# Shaping a nanobody against a DUF2835 protein

The binder covers a surface of short helices and neighbouring loops, mixing hydrophobic, polar and positively charged side chains. The target is a DUF2835 domain-containing protein from a Cellvibrionales bacterium, possibly just one domain of it.

Target sequence: MVNKLTETDGVAEQYIVELAISKQELLKYYRGAASQISAVATDGQTILFPVTAIQPFVTHEGVFGRFQLQVNSQGRLLKISLQ

Starting nanobody: QVQLQESGGGLVQAGGSLRLSCAASGGTSGINIMAWFRQAPGKAREFAAGIILIFNDTDYEDSVKGRFTISRDNAKNTMYLQMNSLKPEDTAVYYCAAVHFPGGGYDTDPDAYKYWGKGTQVTVSS

Here is the predicted structure of the unmutated complex.
Amino acid sequence: MVNKLTETDGVAEQYIVELAISKQELLKYYRGAASQISAVATDGQTILFPVTAIQPFVTHEGVFGRFQLQVNSQGRLLKISLQ
Amino acid sequence: QVQLQESGGGLVQAGGSLRLSCAASGGTSGINIMAWFRQAPGKAREFAAGIILIFNDTDYEDSVKGRFTISRDNAKNTMYLQMNSLKPEDTAVYYCAAVHFPGGGYDTDPDAYKYWGKGTQVTVSS
């Protein structure tokens, strides 16, 4: 959408999420039960994004930390980084 | 670029045992799931056993539970399948497979796996 061109090229919104995904929760994704993560951002919005995005951050205990998500105007994840 | 090479297949009498190996090389960083599939003549390739590497979490097809054991040696980048109490029905080509994430598919679905070995024949005679 033309009116949705952002102040940054391609990035429409940014969110901060706190992830605390245990080993047991991650098993759901490895066993194919779900392909998307639902997280509540610090502004209260629920953000859905693909589980493959967190692969670089997986540890033996799960995925924990504060992450910045950059999305485009269609809500597609462009970048995820550990803050 | 992940490369997988199976070994350890052969001819064995019913009731016998074999140990298959799958050596992984190349860019193996980030591989999370490895599995053994098997394909009998005229049949589709089917899941036999799998492991989620970071958790050492294993799963088995019902017909092999209690007879087959999947394991790994992190120092050698090698996965094993110990096959005991073999039956003629276990005759198949056994394939090693690997993937980072299943991409929303089940880990028992061969389409979820990106990297495959060439297979090793296991023949169980009565």

Every structure and outcome here is a computed estimate, and none has been measured. Residues are numbered sequentially along each chain, rather than by an antibody scheme. All edits are in the binder, and each candidate is compared with the working design, the best so far. The starting nanobody has no reliable modelled placement on the target.

## 1. I54Y

Binder I54 lies in CDR2, with no contacts that can be assigned yet. What does an aromatic ring do here?

Result: Predicted binding is reduced. The placement stays uncertain, so contacts cannot explain why.

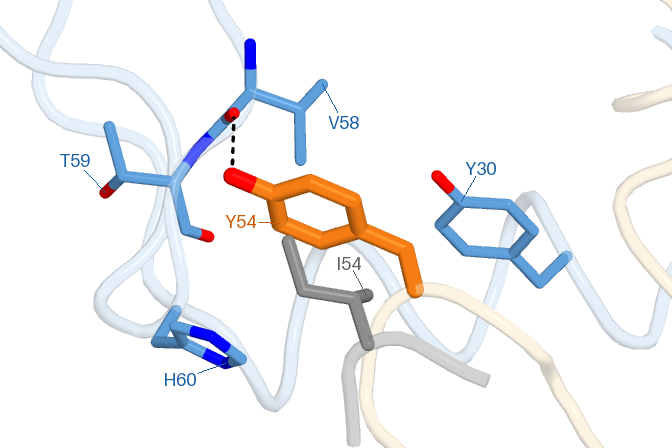
I54Y with target Y30, V58, T59 and H60; close-ups show old side chains in gray, new ones in orange and target residues in blue. Each close-up shows one of several predicted models, with close polar atoms joined by dashes; the discussion ignores those that don't recur across predictions.

## 2. N32E + D57E + D107Q

These edits touch CDR1, CDR2 and CDR3 respectively, all still without known partners. What follows from adding, extending and removing an acid?

Result: The modelled interface improves, and this becomes the working design. Binder E32 hydrogen-bonds to target Y30 and Q55. Binder E57 lies against target K23 and L27 and forms salt bridges with K23 and R31, while binder Q107 grazes target Y30 and R31. Charge pairing plausibly helps, though no edit can be credited alone.

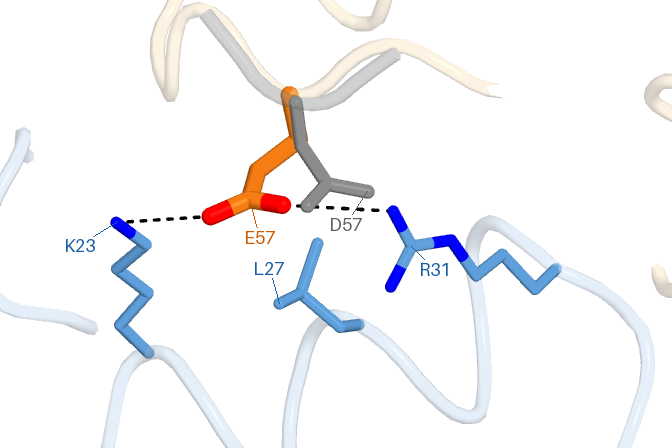
D57E with target K23, L27 and R31.

## 3. I52D

Binder I52, in CDR2, rests against target Y30. Can an acid take its place?

Result: Predicted affinity decreases sharply, and the binder loses its defined position. A charged group is probably a poor substitute for hydrocarbon against the tyrosine ring.

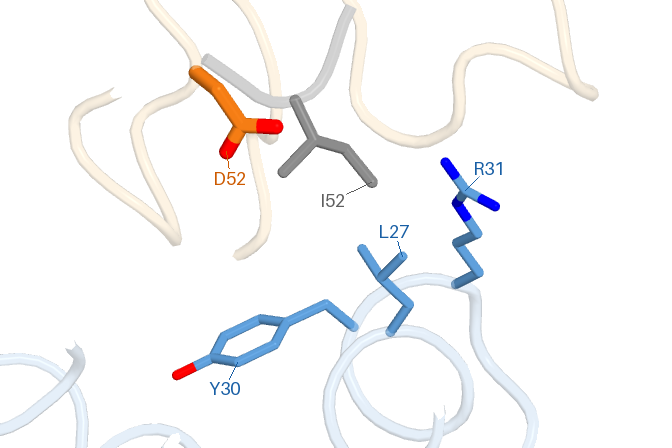
I52D with target L27, Y30 and R31.

## 4. I33Y + D59S

Binder I33 in CDR1 contacts target Y30, and binder D59 in CDR2 forms a salt bridge with target R31. How do a larger ring and a neutral hydroxyl fare?

Result: The pair underperforms in silico, leaving no dependable placement. Crowding near target Y30 or the missing charge could be responsible.

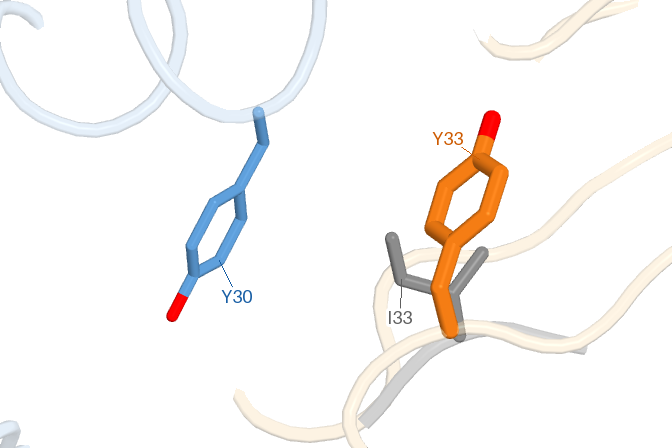
I33Y with target Y30.

## 5. G30S + Y106R

Binder G30 in CDR1 brushes target Q55, and binder Y106 in CDR3 brushes target Y30 and G32. What happens when these peripheral residues change?

Result: Predicted binding is improved, and both edits join the working design. Binder S30 still only grazes target Q55, while binder R106 lightly meets target R31, G32 and A33. Such faint contacts do not explain the gain.

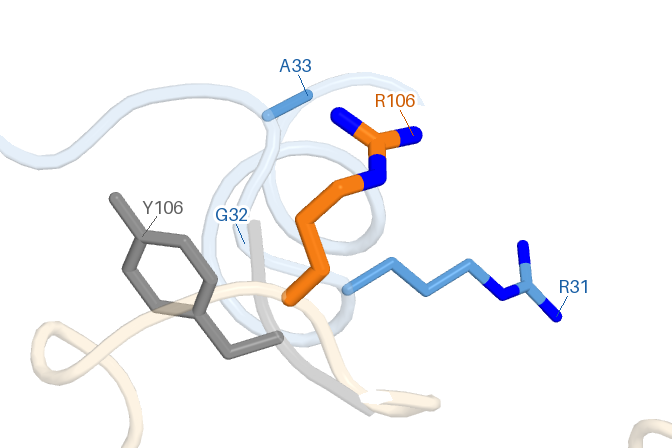
Y106R with target R31, G32 and A33, the old binder superimposed on the new pose.

## 6. I52L + F55W + F101Y

All three binder residues contact target Y30. F55 in CDR2 also meets target K23, L26, L27 and H60, and F101 in CDR3 meets target V51, T52 and Q55. What do three conservative swaps do?

Result: The modelled interface deteriorates. Binder W55 adds contact with target V58 and a hydrogen bond to the target T59 backbone, but binder Y101 keeps only target Q55. Binder L52 still meets target Y30, whereas binder E32 and I33 lose it. Looser packing around that ring may outweigh the gains.

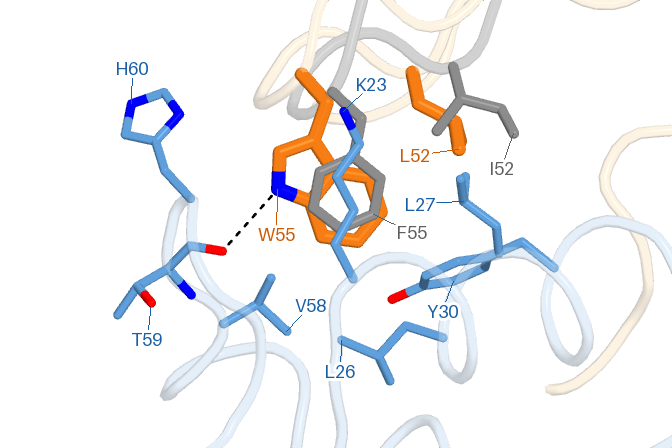
F55W and I52L with target K23, L26, L27, Y30, V58, T59 and H60.

## 7. I33R + F55W + P102N

Binder I33, F55 and CDR3 residue P102 all lie against target Y30. What if two become polar while the third grows?

Result: A large drop in affinity is predicted. Binder W55 again reaches target V58 and T59, but binder R33 only skims target Y30 and binder N102 leaves it. Binder F101 loses target Y30 and V51, and the binder D59 salt bridge disappears. Stripping hydrophobic cover from target Y30 is a likely cause.

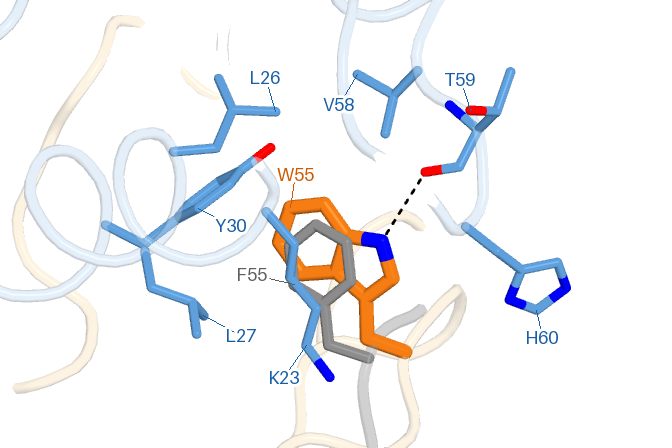
F55W with target K23, L26, L27, Y30, V58, T59 and H60.

## 8. F55W

Binder F55 sits among target K23, L26, L27, Y30 and H60. What does tryptophan do on its own?

Result: Predicted binding is essentially unchanged, so F55 stays. Binder W55 adds target V58 and a hydrogen bond to the target H60 backbone, while binder D59 loses its salt bridge. The site seems to accept either ring, which points to the accompanying edits in candidates 6 and 7.

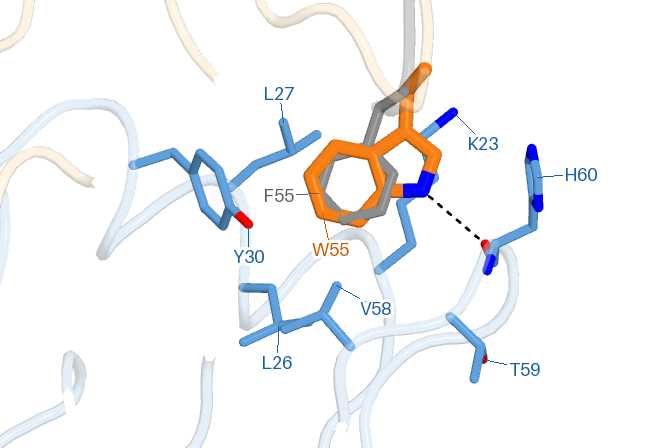
F55W with target K23, L26, L27, Y30, V58, T59 and H60.

## 9. E57D

Binder E57 pairs with both target K23 and R31 and touches L27. Does the length of the acid matter?

Result: Predicted affinity decreases. Binder D57 keeps target L27 and R31 but loses K23, and the salt bridge from binder D59 goes too. Glutamate's extra carbon probably lets it reach both positive charges.

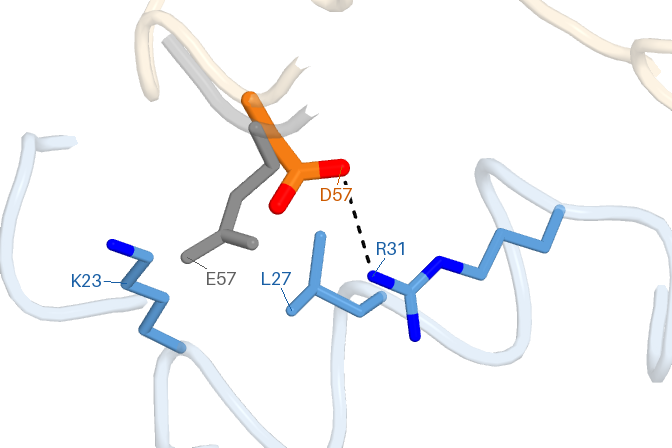
E57D with target K23, L27 and R31.

## 10. P102L + G103Q

In CDR3, binder P102 leans on target Y30 and binder G103 just reaches target S35. How does the loop respond to longer side chains?

Result: These edits are expected to reduce affinity. Binder L102 retains target Y30, and binder Q103 grazes target T52. The contacts reveal little, but proline and glycine may support a loop shape that their replacements do not.

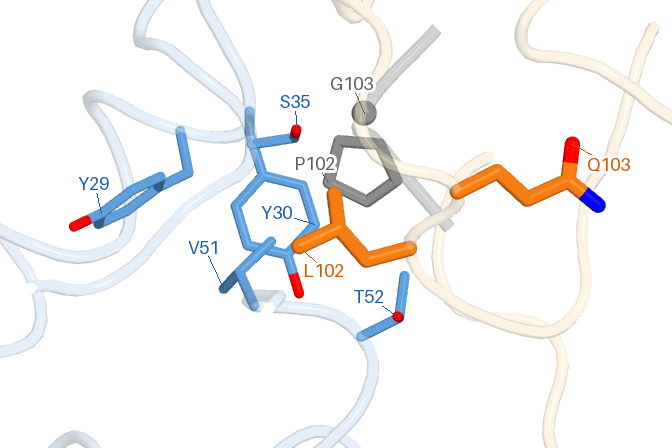
P102L and G103Q with target Y29, Y30, S35, V51 and T52.

## 11. F101Y

Binder F101 spans target Y30, V51, T52 and Q55. What difference does one hydroxyl make?

Result: Predicted binding stays about level, and F101 is retained. Binder Y101 rests only against target Q55, and binder E32 loses its hydrogen bond to target Y30. The contacts do not explain why these losses cost so little.

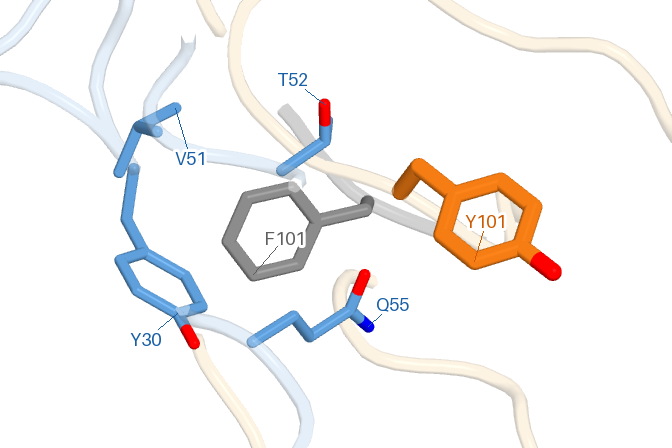
F101Y with target Y30, V51, T52 and Q55.

## 12. D59F + G105N

Binder D59 pairs with target R31, while binder G105 in CDR3 skims target R31 and G32. Is there room for more bulk at both?

Result: The candidate underperforms badly in silico, with no trustworthy placement. Phenylalanine removes a complementary charge and asparagine may crowd the target loop, but their effects cannot be separated.

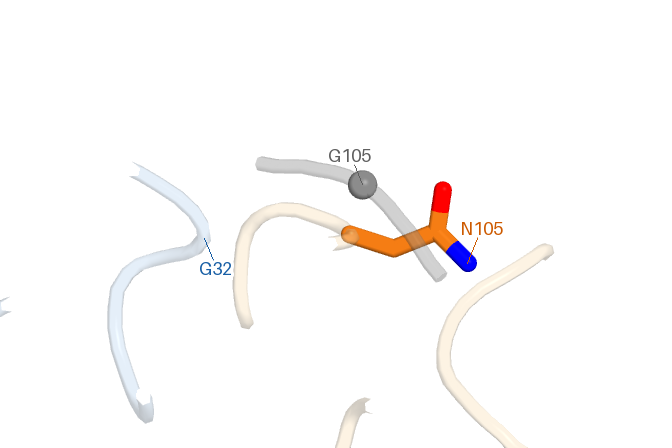
G105N with target G32.

## 13. S30I + I33T

Binder S30 lightly touches target Q55, and binder I33 contacts target Y30. What comes of moving hydrophobic bulk within CDR1?

Result: Predicted binding is reduced. Binder I30 finds no consistent partner, and binder T33 only grazes target Y30. Target R31 also loses its salt bridge with binder D59 and its backbone hydrogen bond with binder Q107. The edits seem to give up packing without replacing it.

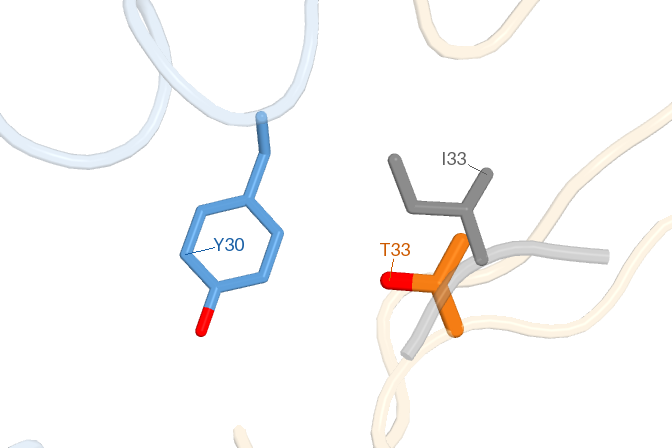
I33T with target Y30.

## 14. I52V + E57D

Binder I52 meets target Y30, and binder E57 bridges target K23 and R31. What if each is one carbon shorter?

Result: Predicted affinity falls steeply, and the placement becomes uncertain. E57D alone cost less, suggesting that valine adds to the damage, perhaps by fitting target Y30 less closely.

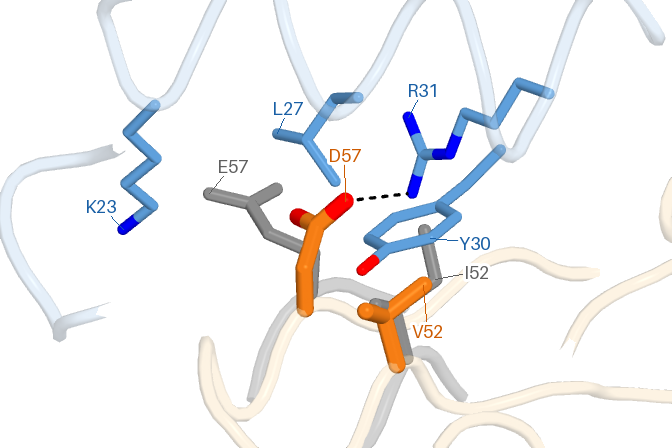
E57D and I52V with target K23, L27, Y30 and R31.

## 15. S30G + E57N + D59K

Binder S30 brushes target Q55, and both binder acids pair with target R31, E57 also with K23. What follows from restoring glycine, neutralizing one acid and reversing the other's charge?

Result: The modelled interface deteriorates severely, and no clear pose remains. Losing both acids and bringing lysine near target R31 is probably unfavorable, although S30G may contribute.

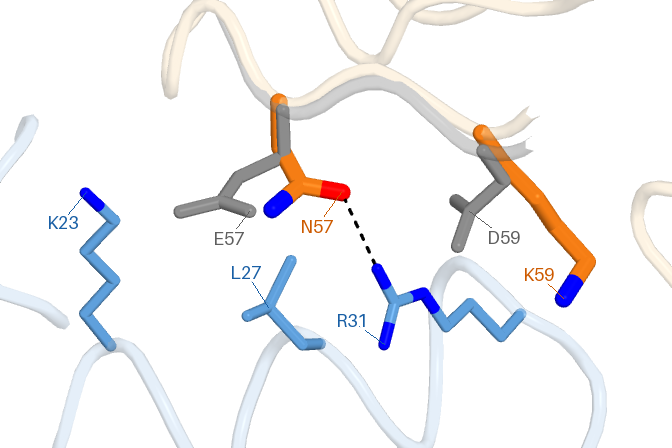
E57N and D59K with target K23, L27 and R31.

## 16. I52L

Binder I52 lies against target Y30. Can its isomer do the same job?

Result: Leucine is expected to reduce affinity greatly, and the binder no longer settles reliably. Isoleucine's particular branching seems to matter. Why leucine kept a pose alongside the other edits of candidate 6 is unclear.

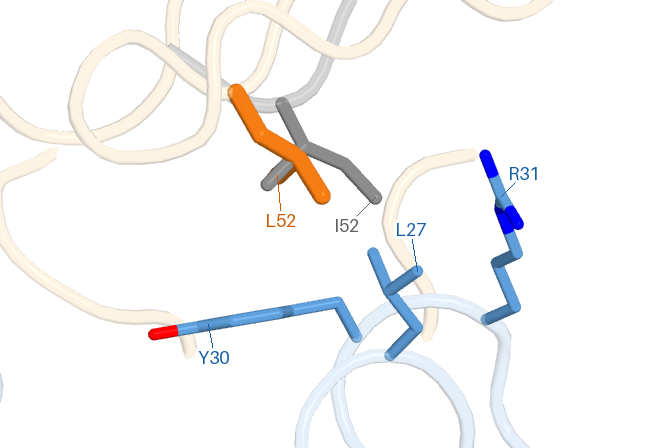
I52L with target L27, Y30 and R31.

## 17. I54Y

In the working design, binder I54 contacts target Y30 and V58, and its backbone hydrogen-bonds to target H60. How does tyrosine fare in this setting?

Result: It outperforms isoleucine by a wide margin in silico and enters the working design. Binder Y54 lies along target V58, T59 and H60 and hydrogen-bonds to the backbones of V58 and H60. Binder P102 gains target T52, while target Y30 loses binder I33 and its hydrogen bond with binder E32. The same edit was unfavorable in candidate 1, so tyrosine probably helps only once other residues position it beside this loop.

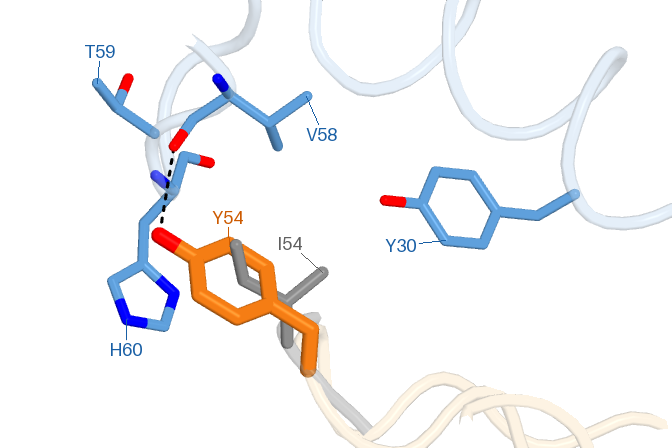
I54Y with target Y30, V58, T59 and H60.

## 18. Y54L + F101Q

Binder Y54 covers target V58 to H60, and binder F101 now meets target Y29, Y30, V51 and Q55. Can non-aromatic residues stand in?

Result: Predicted binding is greatly reduced. Binder L54 keeps only target V58 and a backbone hydrogen bond to target H60, while binder Q101 meets only target T52. Binder I33 and P102 return to target Y30, apparently without making up for the two rings.

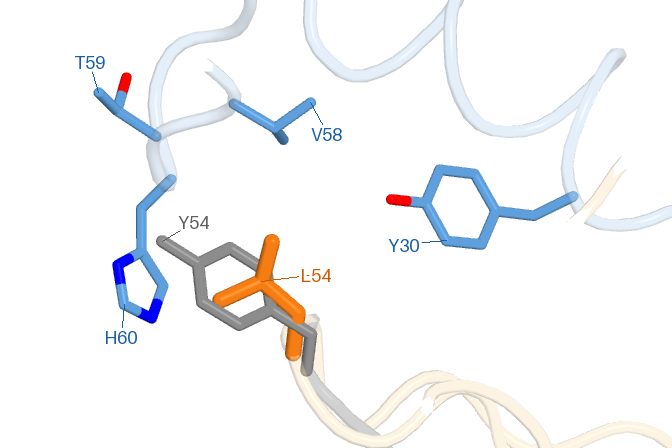
Y54L with target Y30, V58, T59 and H60.

## What the target wants

Candidate 17 is the best overall, carrying G30S + N32E + I54Y + D57E + Y106R + D107Q. Its interface is modelled with confidence, and its predicted binding far exceeds that of the start.

Final nanobody: QVQLQESGGGLVQAGGSLRLSCAASGGTSSIEIMAWFRQAPGKAREFAAGIILYFNETDYEDSVKGRFTISRDNAKNTMYLQMNSLKPEDTAVYYCAAVHFPGGGRQTDPDAYKYWGKGTQVTVSS

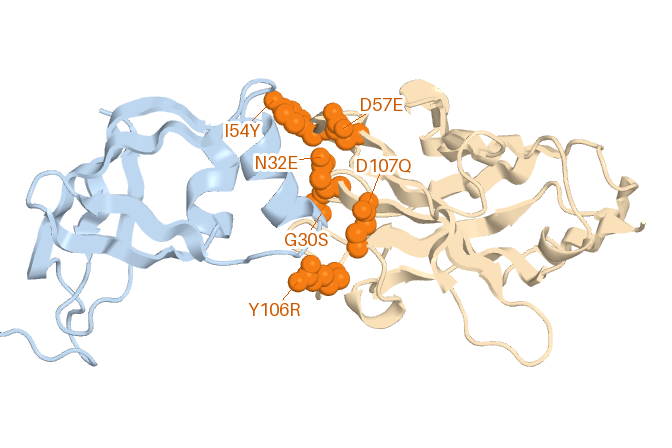
The final complex, with the target in pale blue, the binder in pale orange and side chains that differ from the start as orange spheres.

The predictions favor close packing around target Y30, chiefly from binder I52, F55 and F101, with E32 alongside. Binder position 52 prefers isoleucine over every replacement tried. Position 55 accepts phenylalanine or tryptophan, and position 101 phenylalanine or tyrosine. Once the binder is seated, tyrosine at 54 is favored for covering the target's V58 to H60 loop and bonding to its backbone.

Target K23 and R31 appear to want acids: a long glutamate at binder position 57, supported by D59. Binder Q107 adds a backbone hydrogen bond to target R31.

The predictions argue against shortening or removing those acids, reshaping binder I52, or giving up the rings at 54 and 101 together. Replacing binder I33, P102, G103 or G105 also fared poorly, though these were only ever changed alongside other residues.